The target is a PIN family protein, the toxin component of a toxin-antitoxin system from Roseomonas genomospecies 6.

Target sequence: MMDQILIDACLTPRLVAVAKARGVDATHVSFMGRAREADWDLMPFILGNDYVFVTNNRKDFLKEYAKQEIHNGLIIVIPQGEREDQEKHFTAALDFIEPLDDLVNKLVEVLEDGSVRMRDWTKDDHDPDYVYEPPKPGR

Starting minibinder sequence: NKMTAAELLKKVKREIKKLPEEEYIPLYFKAKRELLDMVLAGELTLAEFREANKELTAIVKSA

The two are predicted to dock like this:
Amino acid sequence: MMDQILIDACLTPRLVAVAKARGVDATHVSFMGRAREADWDLMPFILGNDYVFVTNNRKDFLKEYAKQEIHNGLIIVIPQGEREDQEKHFTAALDFIEPLDDLVNKLVEVLEDGSVRMRDWTKDDHDPDYVYEPPKPGR
Amino acid sequence: NKMTAAELLKKVKREIKKLPEEEYIPLYFKAKRELLDMVLAGELTLAEFREANKELTAIVKSA
Repeated sequence: MMDQILIDACLTPRLVAVAKARGVDATHVSFMGRAREADWDLMPFILGNDYVFVTNNRKDFLKEYAKQEIHNGLIIVIPQGEREDQEKHFTAALDFIEPLDDLVNKLVEVLEDGSVRMRDWTKDDHDPDYVYEPPKPGR
Repeated sequence: NKMTAAELLKKVKREIKKLPEEEYIPLYFKAKRELLDMVLAGELTLAEFREANKELTAIVKSA
């Protein structure tokens, strides 16, 4: 996949290095002076530059992306954690999307058990009642 | 008057041969945006976009 990744402020900027080590073009909102912007101010920037966006803020960004007729992809890292955990979960997302040509109108979610899933998520193709049911606690 | 996805891909294939390697990625993103604009305009379905973008990726990677 040749797309550029933008990483939200809620996740460590160290994820940029994780992406670069895999040949993926990525940046972080803090590198662009946008770490303090509200979600509504950030959306035009994301969409206007065709970023694949990576965030831990599931609730707000599911809402924002459900308003879009077209977008270049949303990746949500559901598990909470420190920098090392975030690197692990982001790596799982990168492994999942690597064979794909694009993420247009796709929602990719890294789940609490470390698995990754993908679905359509747009204005015309979303479930307004969609609720993440966390997997049962693993070992 | 409007360019089709197939005509866009032919244009990219011609143009990339004339460009230095550092211009390949900018050309890719420009062409991808044009395909997305065709989808927004109702001129291209999302399924057709995916096939065109797959071919676009192959053109850029094989250049």

All structures and outcomes here come from a model that predicts protein structure, and none has been tested in the laboratory.

## Candidate 1: F29W

With F29W, in its second helix, the binder is far more likely to bind than the starting design, by the model. F29 rests against the target's D3 and Q4. Tryptophan keeps Q4, reaches D25 and hydrogen bonds to the backbone of the target's M2, which the binder's I25 now touches too. The gain plausibly comes from a broader ring carrying an NH donor that phenylalanine lacks. This candidate becomes the current lead.

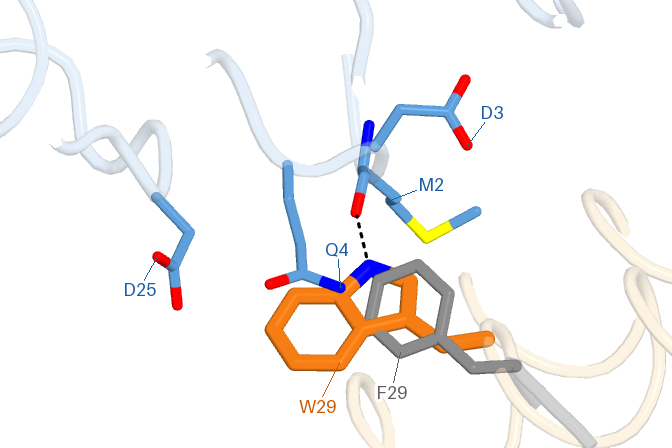
F29W, with the old side chain in gray, the new one in orange and the target's M2, D3, Q4 and D25 in blue. These views use one predicted model apiece and draw its polar contacts as dashes; the text goes by what most predictions agree on, which may be fewer bonds.

## Candidate 2: V60F

V60F, in the third helix, makes predicted binding less likely than for the current lead. Both side chains lie against the target's M2, but the binder's I25 loses its contact with that methionine. The rigid ring may fit less comfortably there, and valine stays.

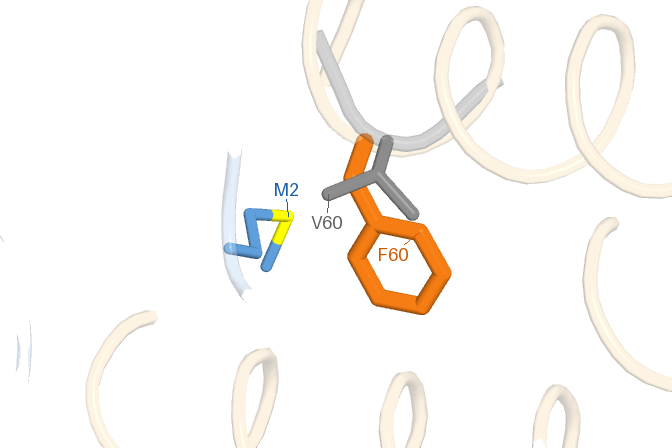
V60F beside the target's M2.

## Candidate 3: N53Y

The model rates N53Y, also in the third helix, far less likely to bind. N53 hydrogen bonds to the backbone of the target's D101, whereas tyrosine bonds to D3 and leans on D102. A short amide seems to suit this acidic loop better than a long aromatic side chain, even one that finds new partners. The mutation is dropped.

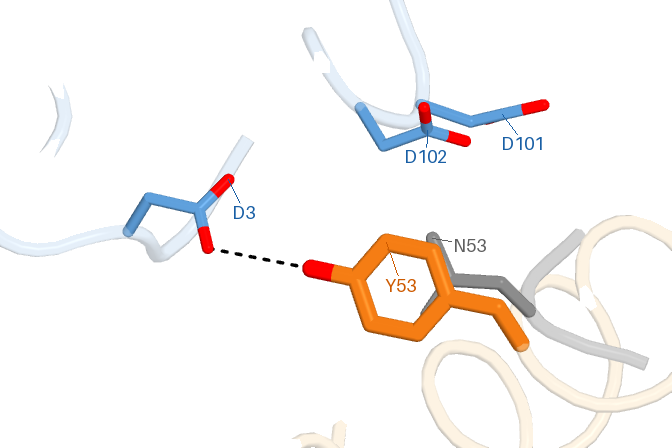
N53Y with the target's D3, D101 and D102.

## Candidate 4: L40V

Shortening a second-helix side chain with L40V leaves the predicted chance of binding about the same. Leucine and valine both meet the target's I70, so the smaller hydrophobic group appears sufficient without adding anything. The current lead keeps L40.

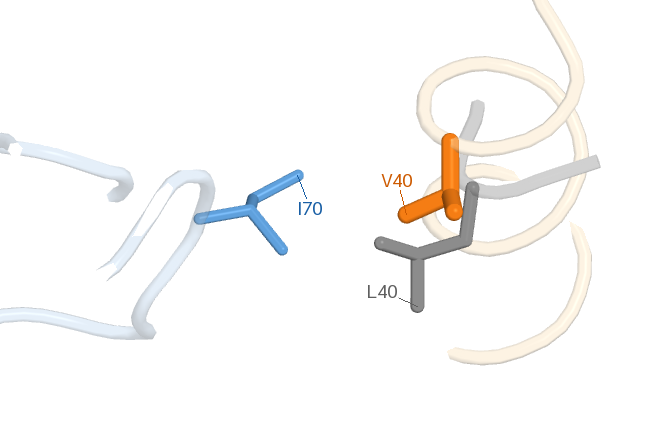
L40V next to the target's I70.

## Candidate 5: R33M

R33M, in the second helix, is far less likely to bind, by the model. R33 forms a salt bridge with the target's D50, which uncharged methionine cannot do. Losing that pairing is a reasonable explanation, but the mutant's placement is too uncertain for its contacts to be read. Arginine is retained.

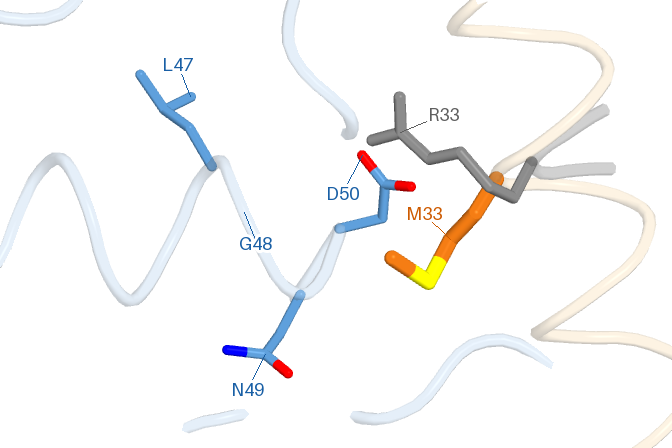
R33M with the target's L47, G48, N49 and D50.

## Candidate 6: R33N

Placing a polar amide at the same position, R33N, also makes binding far less likely in the prediction. Asparagine still reaches the target's D50, but a neutral hydrogen bond replaces the salt bridge. Together, the two substitutions suggest that this site needs positive charge, perhaps along with arginine's reach. R33 stays.

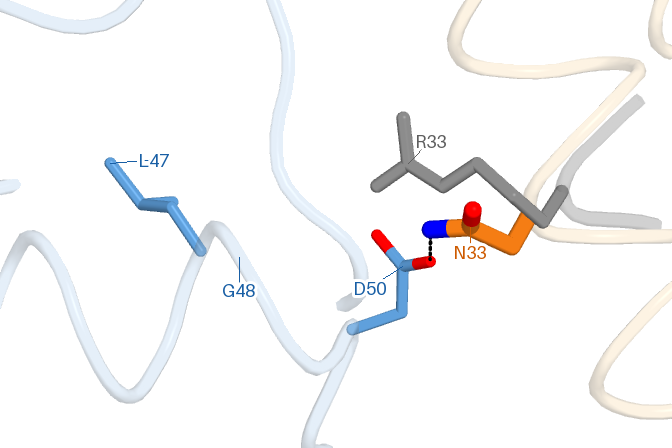
R33N near the target's L47, G48 and D50.

## Candidate 7: W29D

With W29D, the modelled likelihood of binding falls sharply. Tryptophan's contacts with the target's M2, Q4 and D25 disappear, aspartate finds no lasting partner, and the binder's I25 comes away from M2. Aspartate cannot donate the backbone hydrogen bond, and the target's acidic D3 and D25 probably repel it. The current lead is unchanged.

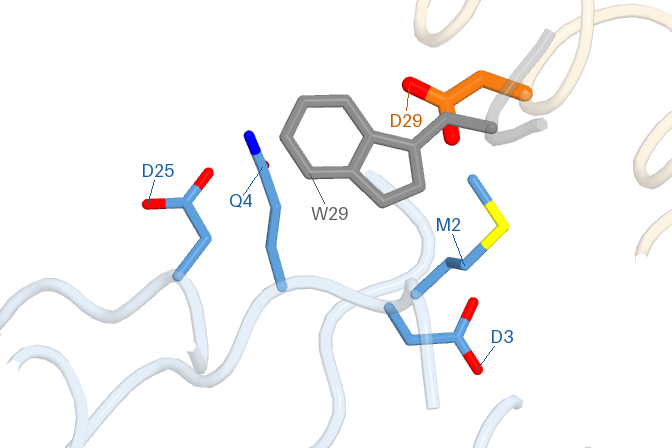
W29D among the target's M2, D3, Q4 and D25.

## Candidate 8: W29V

W29V is less likely to bind than the current lead, according to the model. Valine keeps the contact with the target's Q4 but gives up D25 and the hydrogen bond to M2. Elsewhere on the binder, K61 gains a contact with M2 while I25 loses one. A small nonpolar residue apparently does only part of tryptophan's job, and it is not adopted.

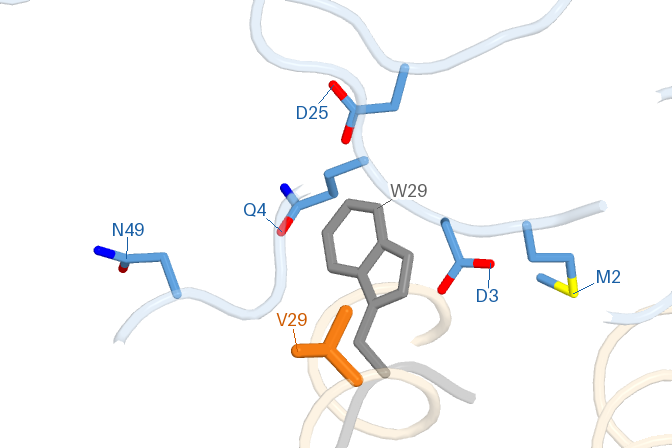
W29V with the target's M2, D3, Q4, D25 and N49.

## Candidate 9: L36I

L36I, in the second helix, is more likely to bind, according to the model. Leucine touches the target's I70 and V104, and isoleucine only I70. The binder's N53 gains a hydrogen bond to the target's D102, and its K61 meets M2. Meanwhile, the binder's R50 loses its bond to the V104 backbone, and its K54 leaves the target's D101.

Branching closer to the backbone may let the helices settle differently, but this mix of gains and losses offers no clear cause. L36I joins W29 in the current lead.

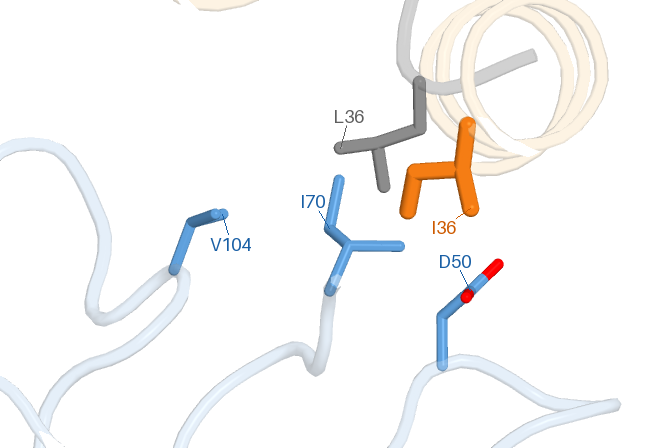
L36I with the target's D50, I70 and V104.

## Candidate 10: A47K

The prediction barely moves for A47K, in the third helix. Neither alanine nor lysine makes a consistent contact with the target, so the added charge presumably has nothing to pair with. The mutation is not carried forward.

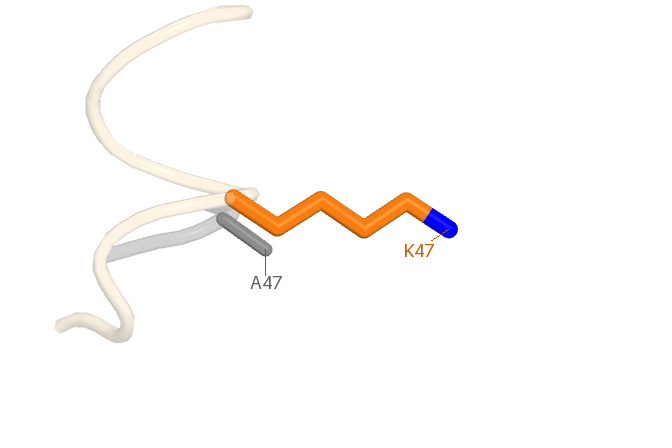
A47K, with no target residue near enough to be drawn.

## Candidate 11: F49W

Enlarging a third-helix ring with F49W leaves the design far less likely to bind, by the model. F49 spans the target's I70 and V104, while tryptophan lies against D102 and V104. The binder's R50 gains a salt bridge to D102 and a bond to the V104 backbone, but its N53 loses the bond to D102. The new polar contacts seemingly cannot make up for a ring displaced from I70. F49 stays.

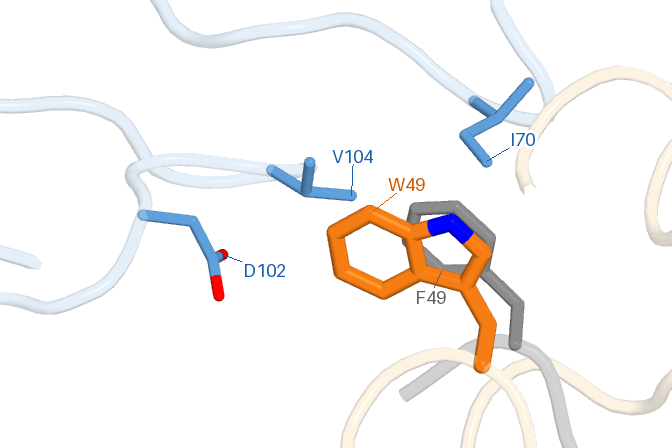
F49W beside the target's I70, D102 and V104.

## Candidate 12: V60M

By the model, V60M is about as likely to bind as the current lead. Methionine maintains the contact with the target's M2, although the binder's I25 and K61 both lose theirs. Those contacts therefore look dispensable, which suggests that V60F suffers more from its ring than from losing the I25 contact. Valine is kept.

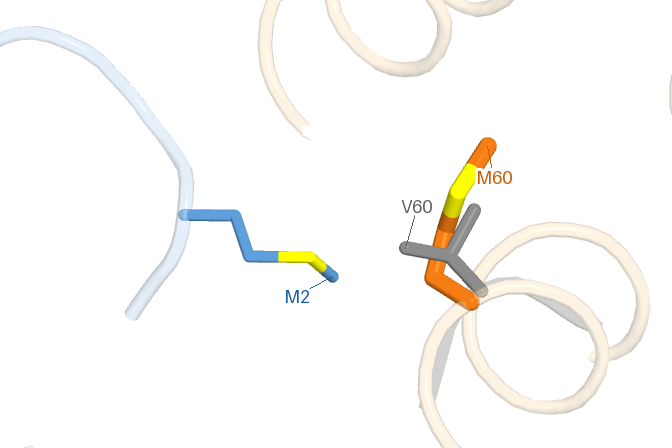
V60M next to the target's M2.

## Candidate 13: W29N

Predicted binding becomes far less likely with W29N. Asparagine only grazes the target's M2, losing the backbone hydrogen bond and the contacts with Q4 and D25, and the binder's K61 also parts from M2. Asparagine can donate a hydrogen bond, but is probably too short to deliver it here. The candidate is set aside.

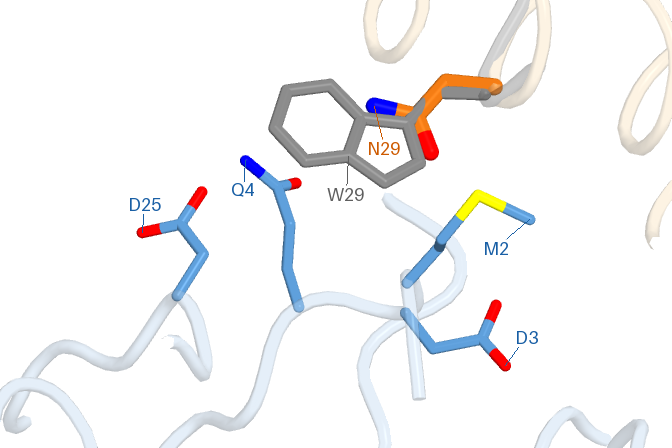
W29N with the target's M2, D3, Q4 and D25.

## Candidate 14: I25F

I25F, in the second helix, makes no appreciable difference to the modelled chance of binding. Either residue sits against the target's M2, so the ring seems to be accommodated without gaining a partner. The current lead retains I25.

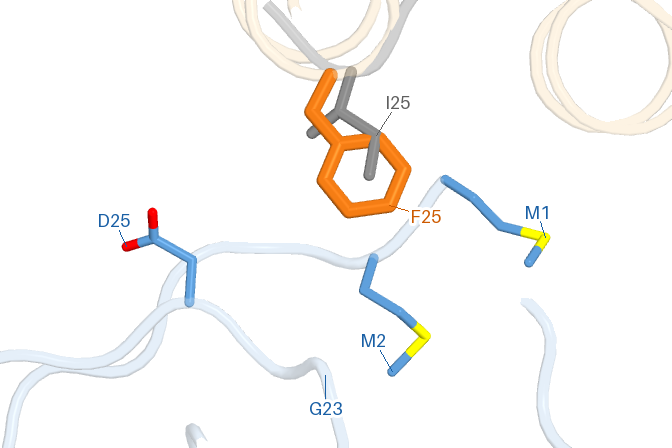
I25F near the target's M1, M2, G23 and D25.

## Candidate 15: L40M

The model finds L40M less likely to bind. Methionine touches the target's I70 just as leucine does, and the binder's R50 even gains a hydrogen bond to the backbone of the target's V104. These contacts do not explain the decline, though a more flexible chain may hold I70 less firmly than branched leucine or valine. L40 remains.

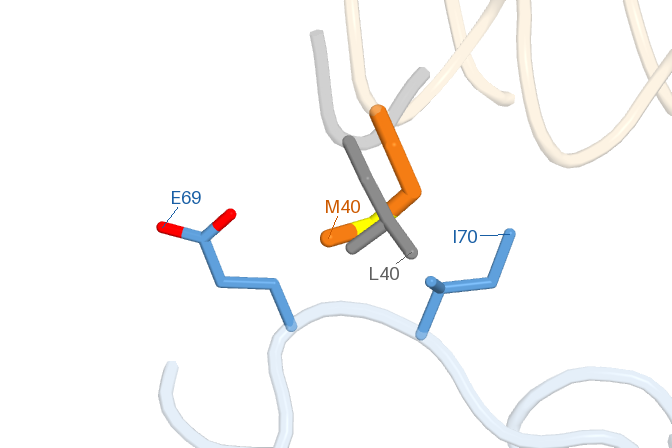
L40M beside the target's E69 and I70.

## Candidate 16: W29R

W29R makes the design more likely to bind, by the model. Arginine preserves the hydrogen bond to the target's M2 backbone and the contact with Q4, and turns simple contact with D25 into a salt bridge. Reach combined with a donor would explain why both tryptophan and arginine do well here, with complementary charge probably giving arginine the advantage. The current lead now carries R29 and I36.

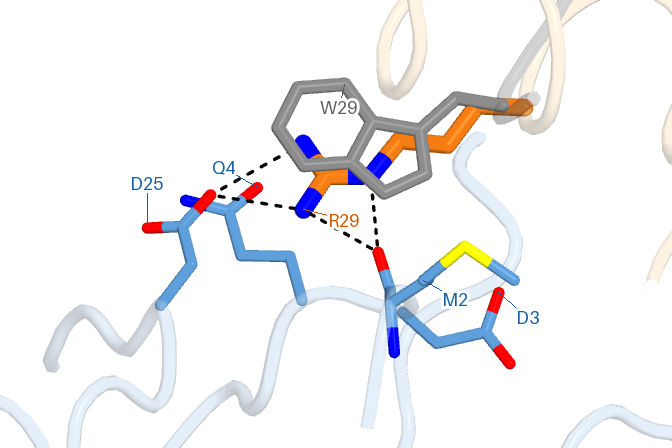
W29R among the target's M2, D3, Q4 and D25.

## Candidate 17: V60I

With V60I, the predicted likelihood of binding is essentially unchanged. Isoleucine rests on the target's M2 as valine does, and its extra carbon brings no new partner. V60 is kept.

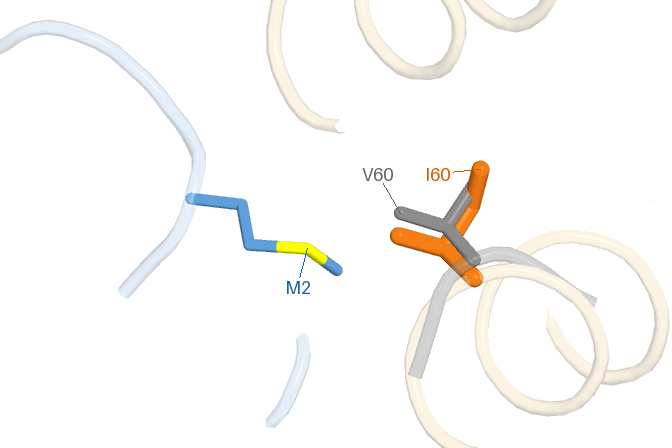
V60I with the target's M2.

## Candidate 18: F49I

Removing the ring with F49I lowers the modelled chance of binding. Where phenylalanine covers the target's I70 and V104, isoleucine merely brushes I70. The binder's N53 now touches the target's D102 without a hydrogen bond, and its K61 loses a salt bridge to D101, though its R50 gains one to D120. Isoleucine is probably too small to span the hydrophobic patch, and F49 stays.

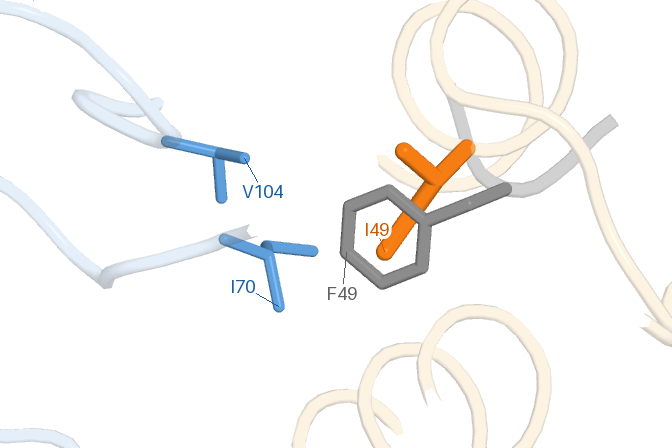
F49I next to the target's I70 and V104.

## The resulting design

The best design overall is candidate 16, which differs from the start by F29R/L36I and is far more likely to bind, by the model. Its interface is predicted with confidence.

Final sequence: NKMTAAELLKKVKREIKKLPEEEYIPLYRKAKRELIDMVLAGELTLAEFREANKELTAIVKSA

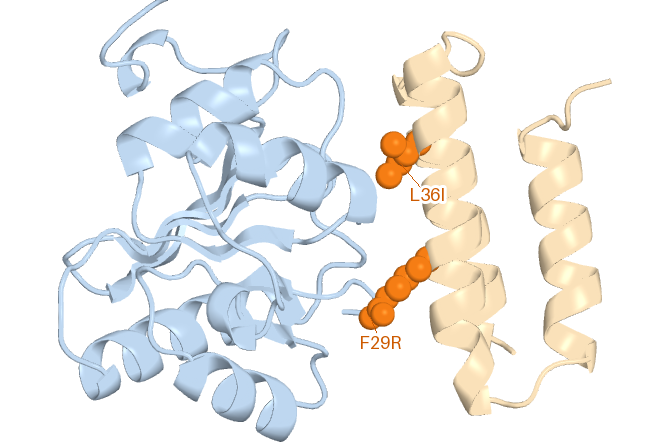
The whole final complex, with the target in pale blue, the binder in pale orange and the side chains of F29R/L36I as orange spheres.

## What this target wants from a binder

The predictions favor long, positively charged side chains facing the target's acidic loops. Binder position 29 does best with arginine, which reaches both the target's M2 backbone and D25, followed by tryptophan. Position 33 favors arginine against the target's D50. The binder's K32 pairs with the target's D3 and N72, though no candidate tests its importance.

At the target's hydrophobic I70 and V104, shape appears decisive: the model prefers isoleucine to leucine at binder position 36, leucine or valine at 40, and phenylalanine at 49. Nearby, it favors a small hydrogen-bonding asparagine over tyrosine at 53. The area around the target's M2 is more forgiving, accepting isoleucine or phenylalanine at binder position 25 and valine, isoleucine or methionine at 60.

The predictions argue against short or acidic residues at 29, neutral replacements at 33, methionine at 40, a larger or smaller side chain at 49, and aromatic bulk at 53 or 60.